We start with a nanobody that sits against its target mainly through CDR3, with CDR1 and CDR2 alongside. The target is a toluene-4-monooxygenase system B family protein from Streptomyces, or possibly one domain of it. All structures here are modelled, and every verdict on binding is a prediction drawn from them, with nothing measured.

The target: MSAIFIRAVFDGDLMVRLIPIDDTDSVASVAEAIAHQAVGTMVFPQDRPIGVWHDENLLDPKDTVGAVGIAPMDVLRVAYV

The starting nanobody: EVQLQASGGGLVQAGGSLRLSCAASGRTSSIATMAWFRQAPGKEREFVTAIKLVLDTTSYTDSVKGRFTISRDNAKNTVYLEMNSLKPEDTAVYYCATTTEFFLEITPKEENYNYWGQGTQVTVSS

Backbone model:
């Protein structure tokens, strides 16, 4: 069972989605979970890199949720770059 | 400022096996995906396989599925390509390449890979 929920926004998606995450999850795995719900439905898949932002900070995909300090109900934004 | 060294190529009979290595040095912490491409004589370079280094997600071109396996050694910043059941059609120069950018799907397009190693020749005789 995941430790907390966050509010996920994929750029171009009309929905804010609740995503369960754990301190040990990588930013990369969280990004894939967010994309799984948005890309191919509300957001067209693109062969471009993506970024993940917490507040205004671009996250390193190798960092863990715990290392970044993501709190319950924080907003994570994902966009093609 | 990522340097890649591919090795392990050689001459092998059809049905045989080879293991290629790609060792990374420099700013290896920035590497997101490591891939193998190959170029047969007179053909364009084509995607073979890749692995995303955080999630260990892999992708293979159809012609090598079930015969080739990509893997990595976290401790040595090295990626391996184990090639089994080799065919004369696998004869090519094999290149390892990396991208430092984060892609949701493994990209097969060579223009998306920004660091390249020198190739290693694989020759499969009938």
């Amino acid at each position: 069972m995941s430790a907390i929920f966050i509010r996920a926004v994929f750029d171009g998606d009309l929905m804010v989605r609740l995503i369960p995450i754990d301190d040990t999850d990588s930013v990369a795995s969280v990004a894939e979970a967010i994309a799984h719900q948005a890309v191919g439905t509300m957001v067209f898949p693109q062969d471009r890199p993506i970024g993940v932002w917490h507040d205004e900070n671009l996250l390193d995909p190798k960092d863990t949720v715990g290392a970044v300090g993501i709190a319950p109900m924080d907003v994570l934004r994902v966009a093609y770059v | 400022e990522v340097q890649l060294q591919a090795s392990g190529g050689g001459l092998v009979q059809a049905g045989g096996s080879l293991r290629l290595s790609c060792a990374a040095s420099g700013r290896t912490s920035s590497i997101a995906t490591m891939a193998w491409f190959r170029q047969a004589p007179g053909k364009e370079r084509e995607f073979v396989t890749a692995i995303k280094l955080v999630l260990d997600t892999t992708s293979y071109t159809d012609s090598v599925k079930g015969r080739f396996t990509i893997s990595r050694d976290n401790a040595k910043n090295t990626v391996y390509l184990e090639m089994n059941s080799l065919k004369p059609e696998d004869t090519a120069v094999y290149y390892c390449a990396t991208t430092t950018e984060f892609f949701l799907e493994i990209t097969p397009k060579e223009e998306n890979y920004n660091y390249w190693g020198q190739g290693t020749q694989v020759t499969v005789s009938s």

We number straight along each chain, without an antibody scheme. In CDR3, Phe102 and Leu104 lie between the target's helix, around Ala28 to Ala35, and its strand residue Ile50, while Phe103 covers the target loop from Asp47 to Pro49. CDR2 meets the same helix, and CDR1 reaches the target's Lys62. Each mutant is compared with its parent, the best design so far.

Consider phenylalanine 102 to glutamate, which is predicted to worsen binding. The phenylalanine packs against the target's Ala28, Ala31, Ile50 and Pro61. Glutamate keeps a backbone hydrogen bond to Ile50 but loses both alanines, and its charge probably suits this nonpolar patch poorly.

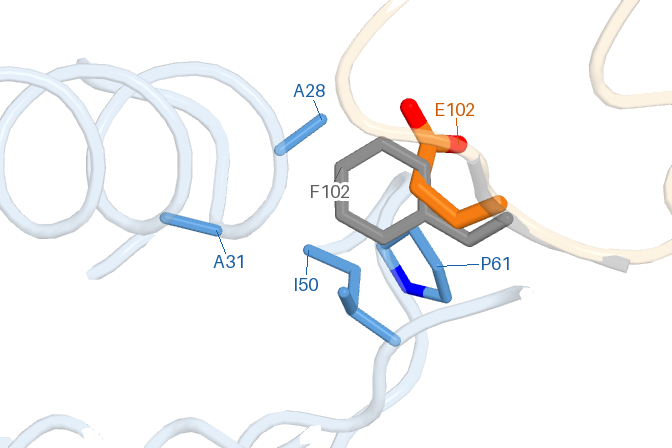
Phenylalanine 102 to glutamate, with the old side chain gray, the new one orange, and the target's Ala28, Ala31, Ile50 and Pro61 blue. Each close-up shows one of several predicted models, with close polar atoms joined by dashes; the text goes by what most predictions agree on, which may be fewer bonds.

According to the prediction, a CDR2 mutant with valine 54 to threonine and leucine 55 to arginine binds about as well as the parent. Arginine gains a salt bridge to the target's Glu32 but leaves Ala28, and threonine loses the valine's contact with target Lys62. Gains and losses may cancel.

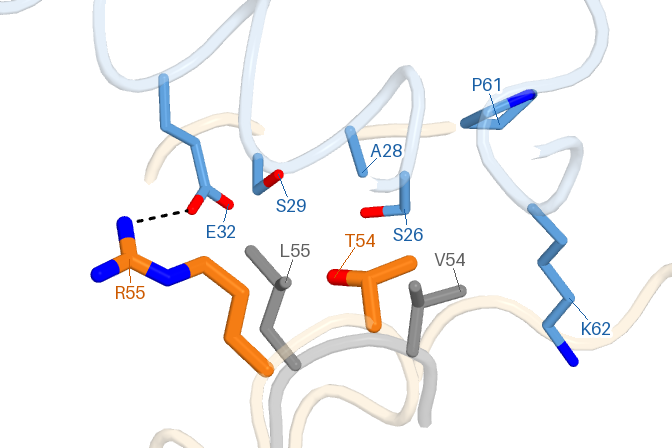
Valine 54 to threonine and leucine 55 to arginine, near target Ala28, Ser29, Glu32 and Lys62.

With serine 30 to arginine and leucine 55 to phenylalanine, the modelled grip is far worse. In the parent, the serine only grazes the target's Lys62 and the leucine rests on the helix. The mutant has no reliable placement, so charge repulsion from that lysine and crowding by the ring both remain guesses.

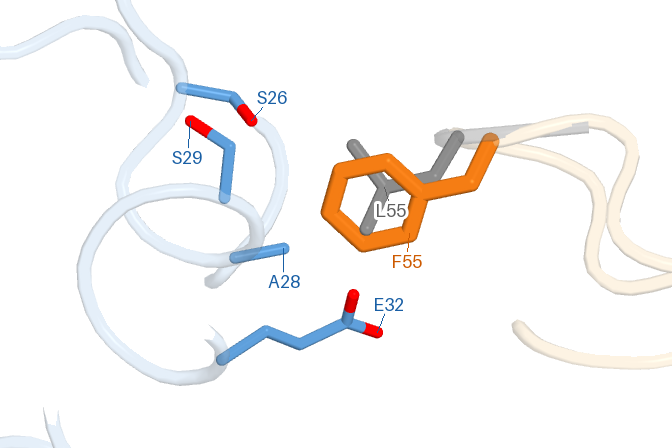
Leucine 55 to phenylalanine, beside target Ala28, Ser29 and Glu32.

Phenylalanine 102 to arginine, together with leucine 104 to isoleucine, makes the binder much worse at holding the target, by prediction. Both original residues pack on the target's Ile50, and without them the model cannot settle on a pose. Charge at 102 or altered branching at 104 could be responsible.

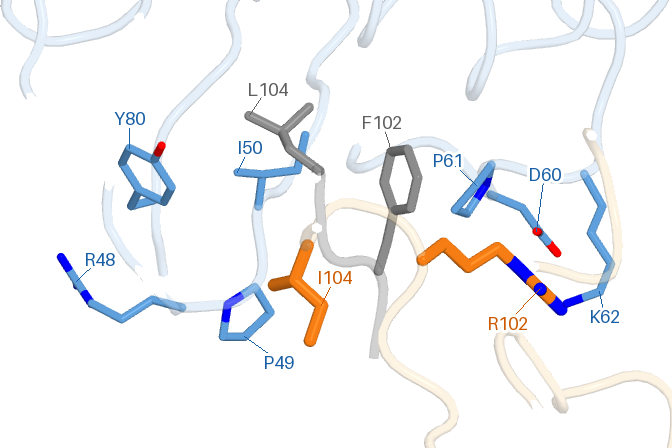
Phenylalanine 102 to arginine and leucine 104 to isoleucine, overlaid on the parent's pose near target Ile50, Pro61 and Tyr80.

In this binder, leucine 55 to methionine leaves predicted binding about the same. Both side chains touch the target's Ala28, Ser29 and Glu32, so one flexible nonpolar residue apparently stands in for the other.

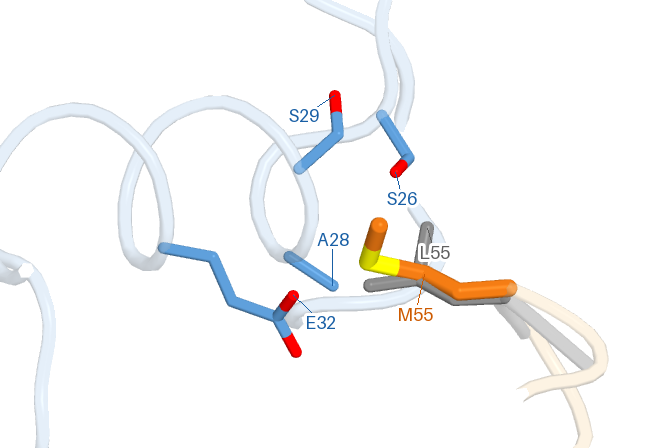
Leucine 55 to methionine, beside target Ala28, Ser29 and Glu32.

Now take leucine 104 to glutamate, which is expected to weaken binding greatly. The leucine nestles among the target's Glu32, Ala35, Ile50 and Tyr80, whereas the mutant finds no convincing pose. Burying a carboxylate in mostly nonpolar surroundings, next to another glutamate, is probably costly.

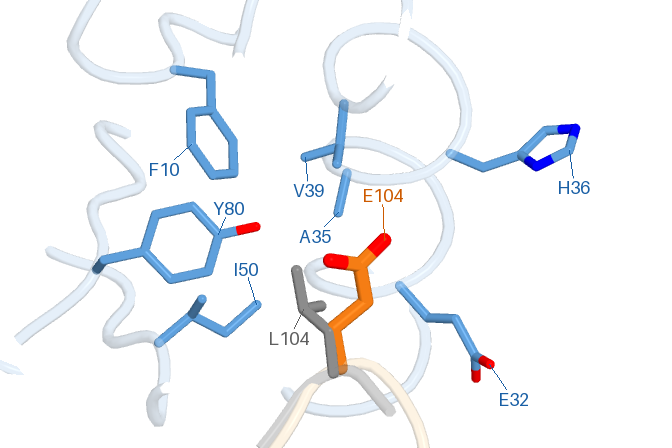
Leucine 104 to glutamate, among target Glu32, Ala35, Ile50 and Tyr80.

The mutant with glutamate 105 to glycine and proline 108 to arginine is predicted to bind better than the parent. Neither original CDR3 residue makes steady contact, nor does the arginine, but the glycine's backbone hydrogen-bonds to the target's Glu32. Removing a negative side chain may let the loop approach, although we cannot separate the two substitutions. Both go into the new parent.

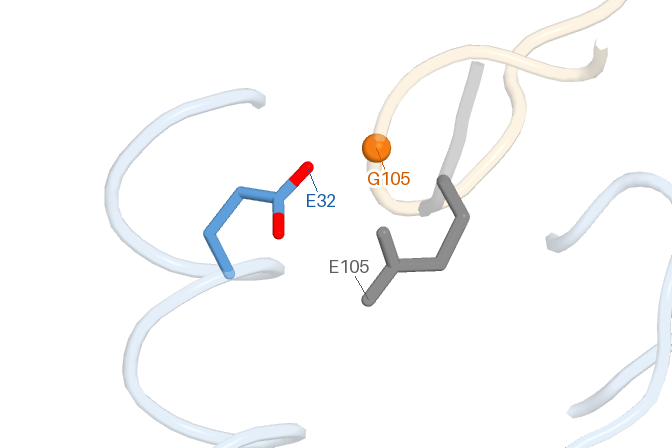
Glutamate 105 to glycine, with target Glu32.

With phenylalanine 103 to isoleucine, the computed grip is far weaker. The ring spans the target's Asp47, Arg48 and Pro49, while isoleucine reaches only the last two. The binder's Asn112 gains a hydrogen bond to the Asp47 backbone, but that seems a poor exchange for a broad, flat surface.

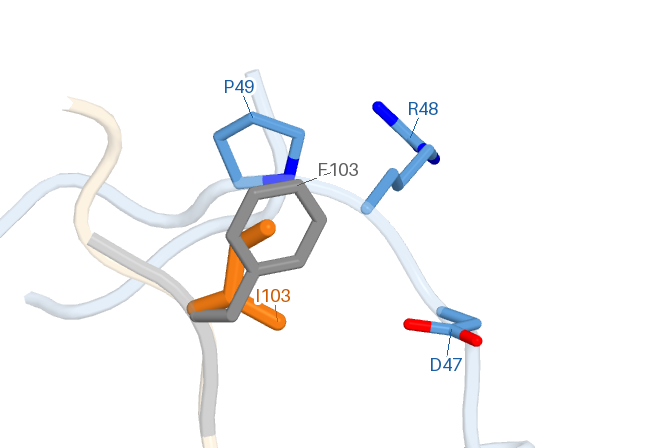
Phenylalanine 103 to isoleucine, against target Asp47, Arg48 and Pro49.

According to the prediction, glutamate 101 to valine with asparagine 112 to leucine makes the binder much worse at holding on. In the parent, these CDR3 residues respectively pack on the target's Pro49 and hydrogen-bond to its Asp47. Leucine's side chain cannot make that bond, but with no dependable pose we cannot divide the blame.

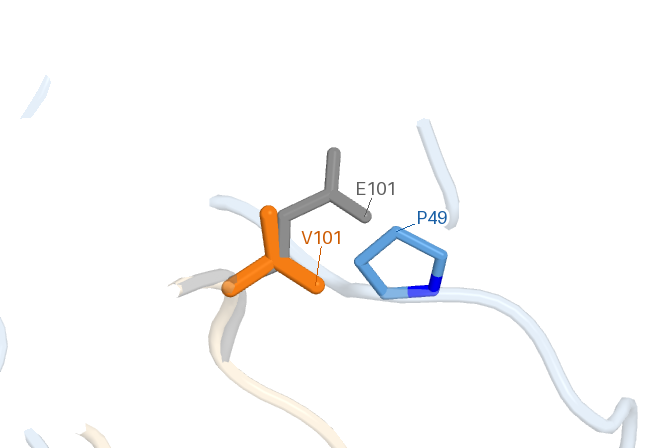
Glutamate 101 to valine, beside target Pro49.

Back in CDR2, lysine 52 to asparagine with leucine 55 to methionine boosts predicted binding. The lysine's salt bridge to the target's Glu32 disappears, and asparagine makes no steady contact. Position 55 trades target Ser29 for Glu32, while the binder's Leu104 gains target Ala31 but loses Phe10, Ala35 and Tyr80. These contacts do not explain the gain. Methionine alone was neutral in an earlier parent, which hints at a role for position 52, and both substitutions carry forward.

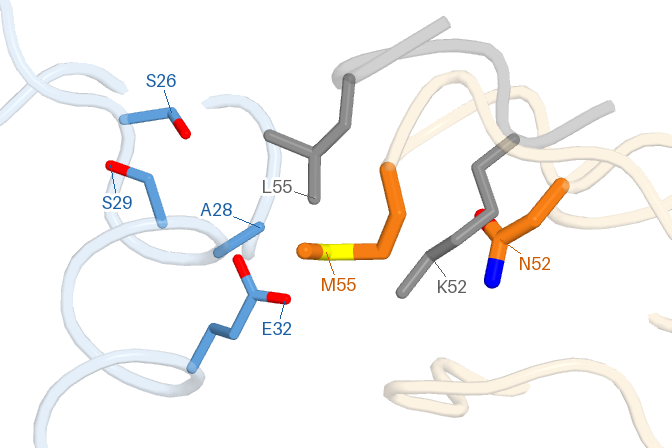
Lysine 52 to asparagine and leucine 55 to methionine, near target Ala28, Ser29 and Glu32.

Consider next phenylalanine 102 to tyrosine with leucine 104 to methionine, a pair predicted to worsen binding sharply. Tyrosine adds a hydrogen bond to the target's Glu32, methionine reaches Ala35 and Tyr80, and both positions let go of Ala31. The contacts look reasonable and offer no clear cause.

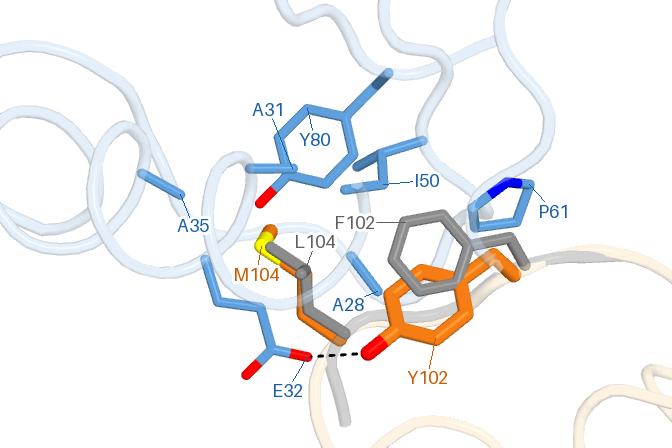
Phenylalanine 102 to tyrosine and leucine 104 to methionine, among target Glu32, Ala35, Ile50 and Tyr80.

The mutant with only asparagine 112 to leucine is predicted to bind worse than the parent. Here either residue just brushes the target's Asp47, so contacts tell us little. A polar side chain may simply be more comfortable beside that charge.

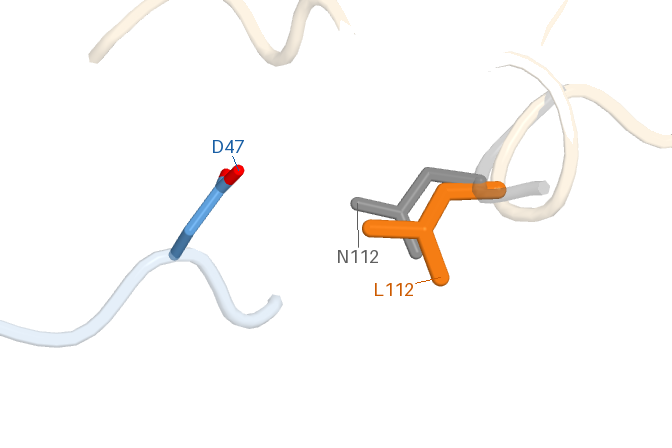
Asparagine 112 to leucine, near target Asp47.

With phenylalanine 102 to tyrosine alone, the modelled grip is better. The ring keeps the target's Ala28, Ile50 and Pro61, gives up Ala31, and gains packing and a hydrogen bond with Glu32. Nearby, the binder's Val54 picks up target Ala28 and Met55 picks up Ser29. Tyrosine seems to suit a nonpolar patch with an acidic rim, and it joins the parent. This also points to methionine 104 as the liability in the earlier pair.

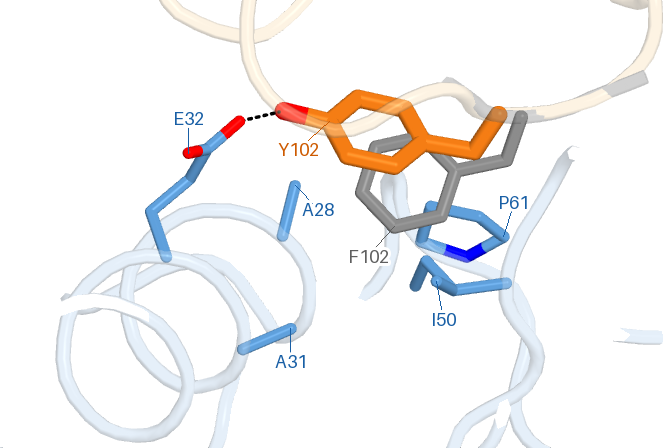
Phenylalanine 102 to tyrosine, among target Ala28, Ala31, Glu32, Ile50 and Pro61.

By prediction, phenylalanine 103 to serine leaves the binder far worse at holding the target. The ring that covers target Asp47 to Pro49 is gone, and no trustworthy pose emerges. As with isoleucine, the replacement probably offers too little surface.

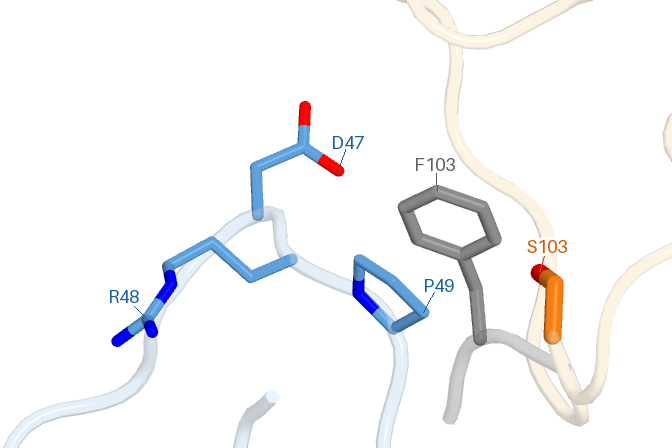
Phenylalanine 103 to serine, overlaid on the parent's pose beside target Asp47, Arg48 and Pro49.

In this binder, isoleucine 31 to aspartate with tyrosine 102 to tryptophan greatly reduces expected binding. In the parent, that CDR1 isoleucine makes a backbone hydrogen bond to the target's Lys62, and the tyrosine bonds to Glu32. The mutant cannot be placed with confidence. Tryptophan may be too large, or aspartate may disturb CDR1.

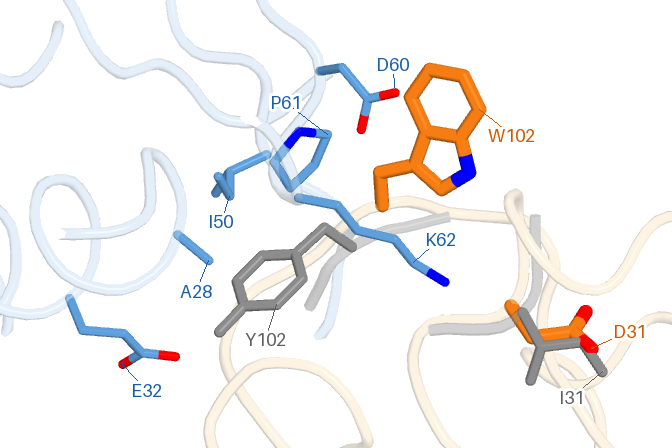
Isoleucine 31 to aspartate and tyrosine 102 to tryptophan, overlaid on the parent's pose near target Glu32, Ile50 and Lys62.

Take leucine 104 to phenylalanine with glycine 105 to alanine, which the model expects to weaken binding severely. Although larger, phenylalanine loses the leucine's contacts with the target's Phe10 and Tyr80, and alanine loses the backbone bond to Glu32. This stretch of loop probably no longer seats properly, and a new salt bridge from the binder's Lys109 to target Asp47 does not rescue it.

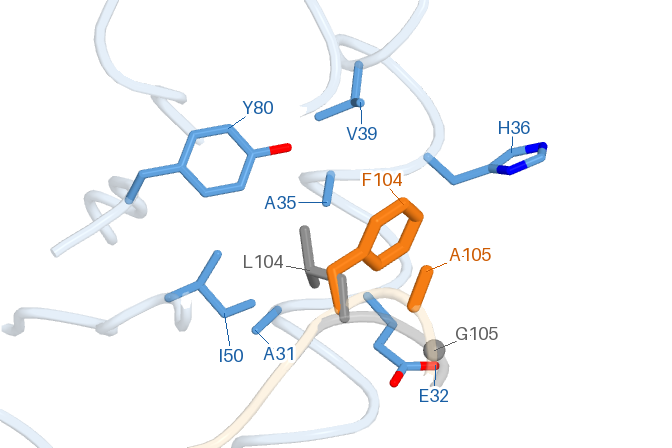
Leucine 104 to phenylalanine and glycine 105 to alanine, near target Glu32, Ala35, Ile50 and Tyr80.

The mutant with glutamate 101 to valine and glycine 105 to tyrosine is predicted to bind worse than the parent. Valine still packs on the target's Pro49, but position 105 loses its bond to Glu32, and the binder's Asn112 loses its bond to Asp47. Only glycine has made that backbone bond at 105, although the valine may share the blame.

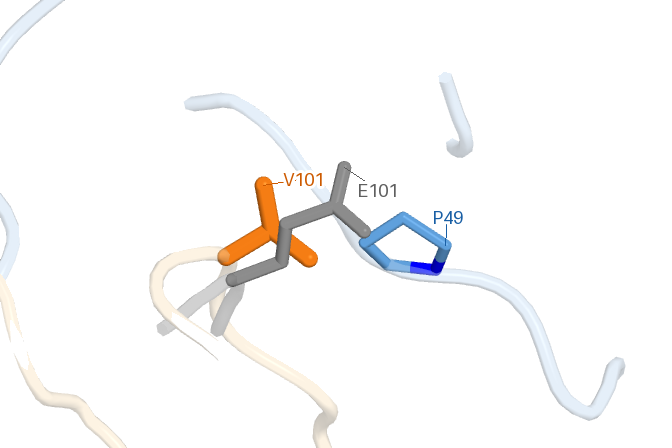
Glutamate 101 to valine, against target Pro49.

With tyrosine 102 to isoleucine, the predicted grip is far worse. Isoleucine keeps the target's Ile50 and Pro61 but reaches neither Ala28 nor Glu32, and CDR2 sheds contacts too. Being nonpolar is apparently not enough, since this position must also reach across to the helix.

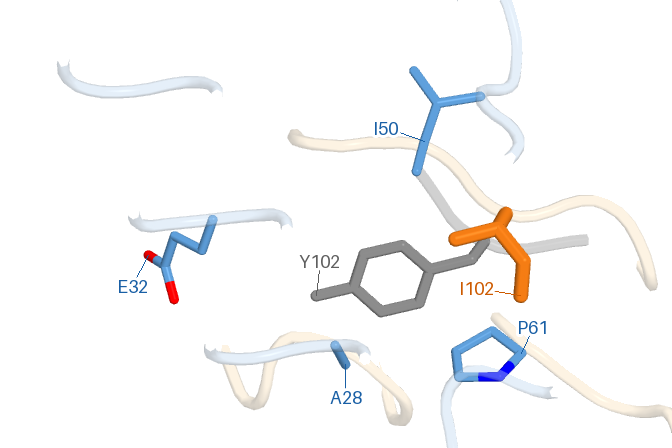
Tyrosine 102 to isoleucine, among target Ala28, Glu32, Ile50 and Pro61.

The best design overall therefore carries lysine 52 to asparagine, leucine 55 to methionine, phenylalanine 102 to tyrosine, glutamate 105 to glycine and proline 108 to arginine. It is predicted to bind far better than the starting nanobody, with a confidently modelled interface.

Its sequence: EVQLQASGGGLVQAGGSLRLSCAASGRTSSIATMAWFRQAPGKEREFVTAINLVMDTTSYTDSVKGRFTISRDNAKNTVYLEMNSLKPEDTAVYYCATTTEYFLGITRKEENYNYWGQGTQVTVSS

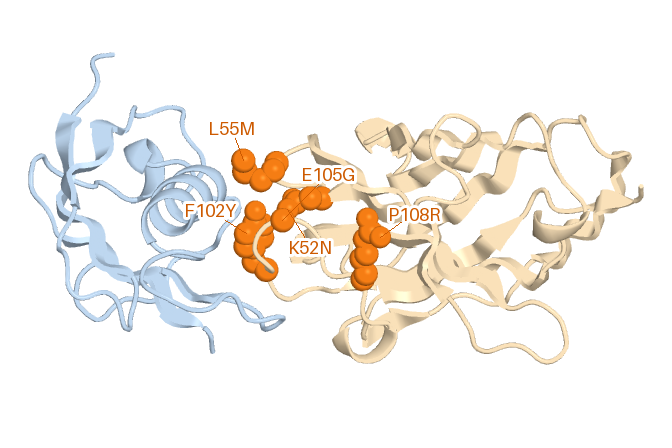
The whole final complex, with the target pale blue, the binder pale orange and the side chains that differ from the start as orange spheres.

So what does this target want? The predictions favor a binder built around positions 102 to 105 of CDR3. Position 102 does best with tyrosine, which packs between the target's helix and Ile50 and hydrogen-bonds to Glu32. Position 103 wants phenylalanine's broad ring over target Asp47 to Pro49, and 104 wants leucine's particular shape against Phe10, Ala35, Ile50 and Tyr80. Glycine at 105 appears to let the backbone reach Glu32, and polar asparagine suits 112, near Asp47. CDR2 is more forgiving, accepting leucine or methionine at 55 and needing no salt bridge from 52. The predictions argue against charge at 102 or 104, smaller side chains at 102 or 103, and even conservative substitutions at 104.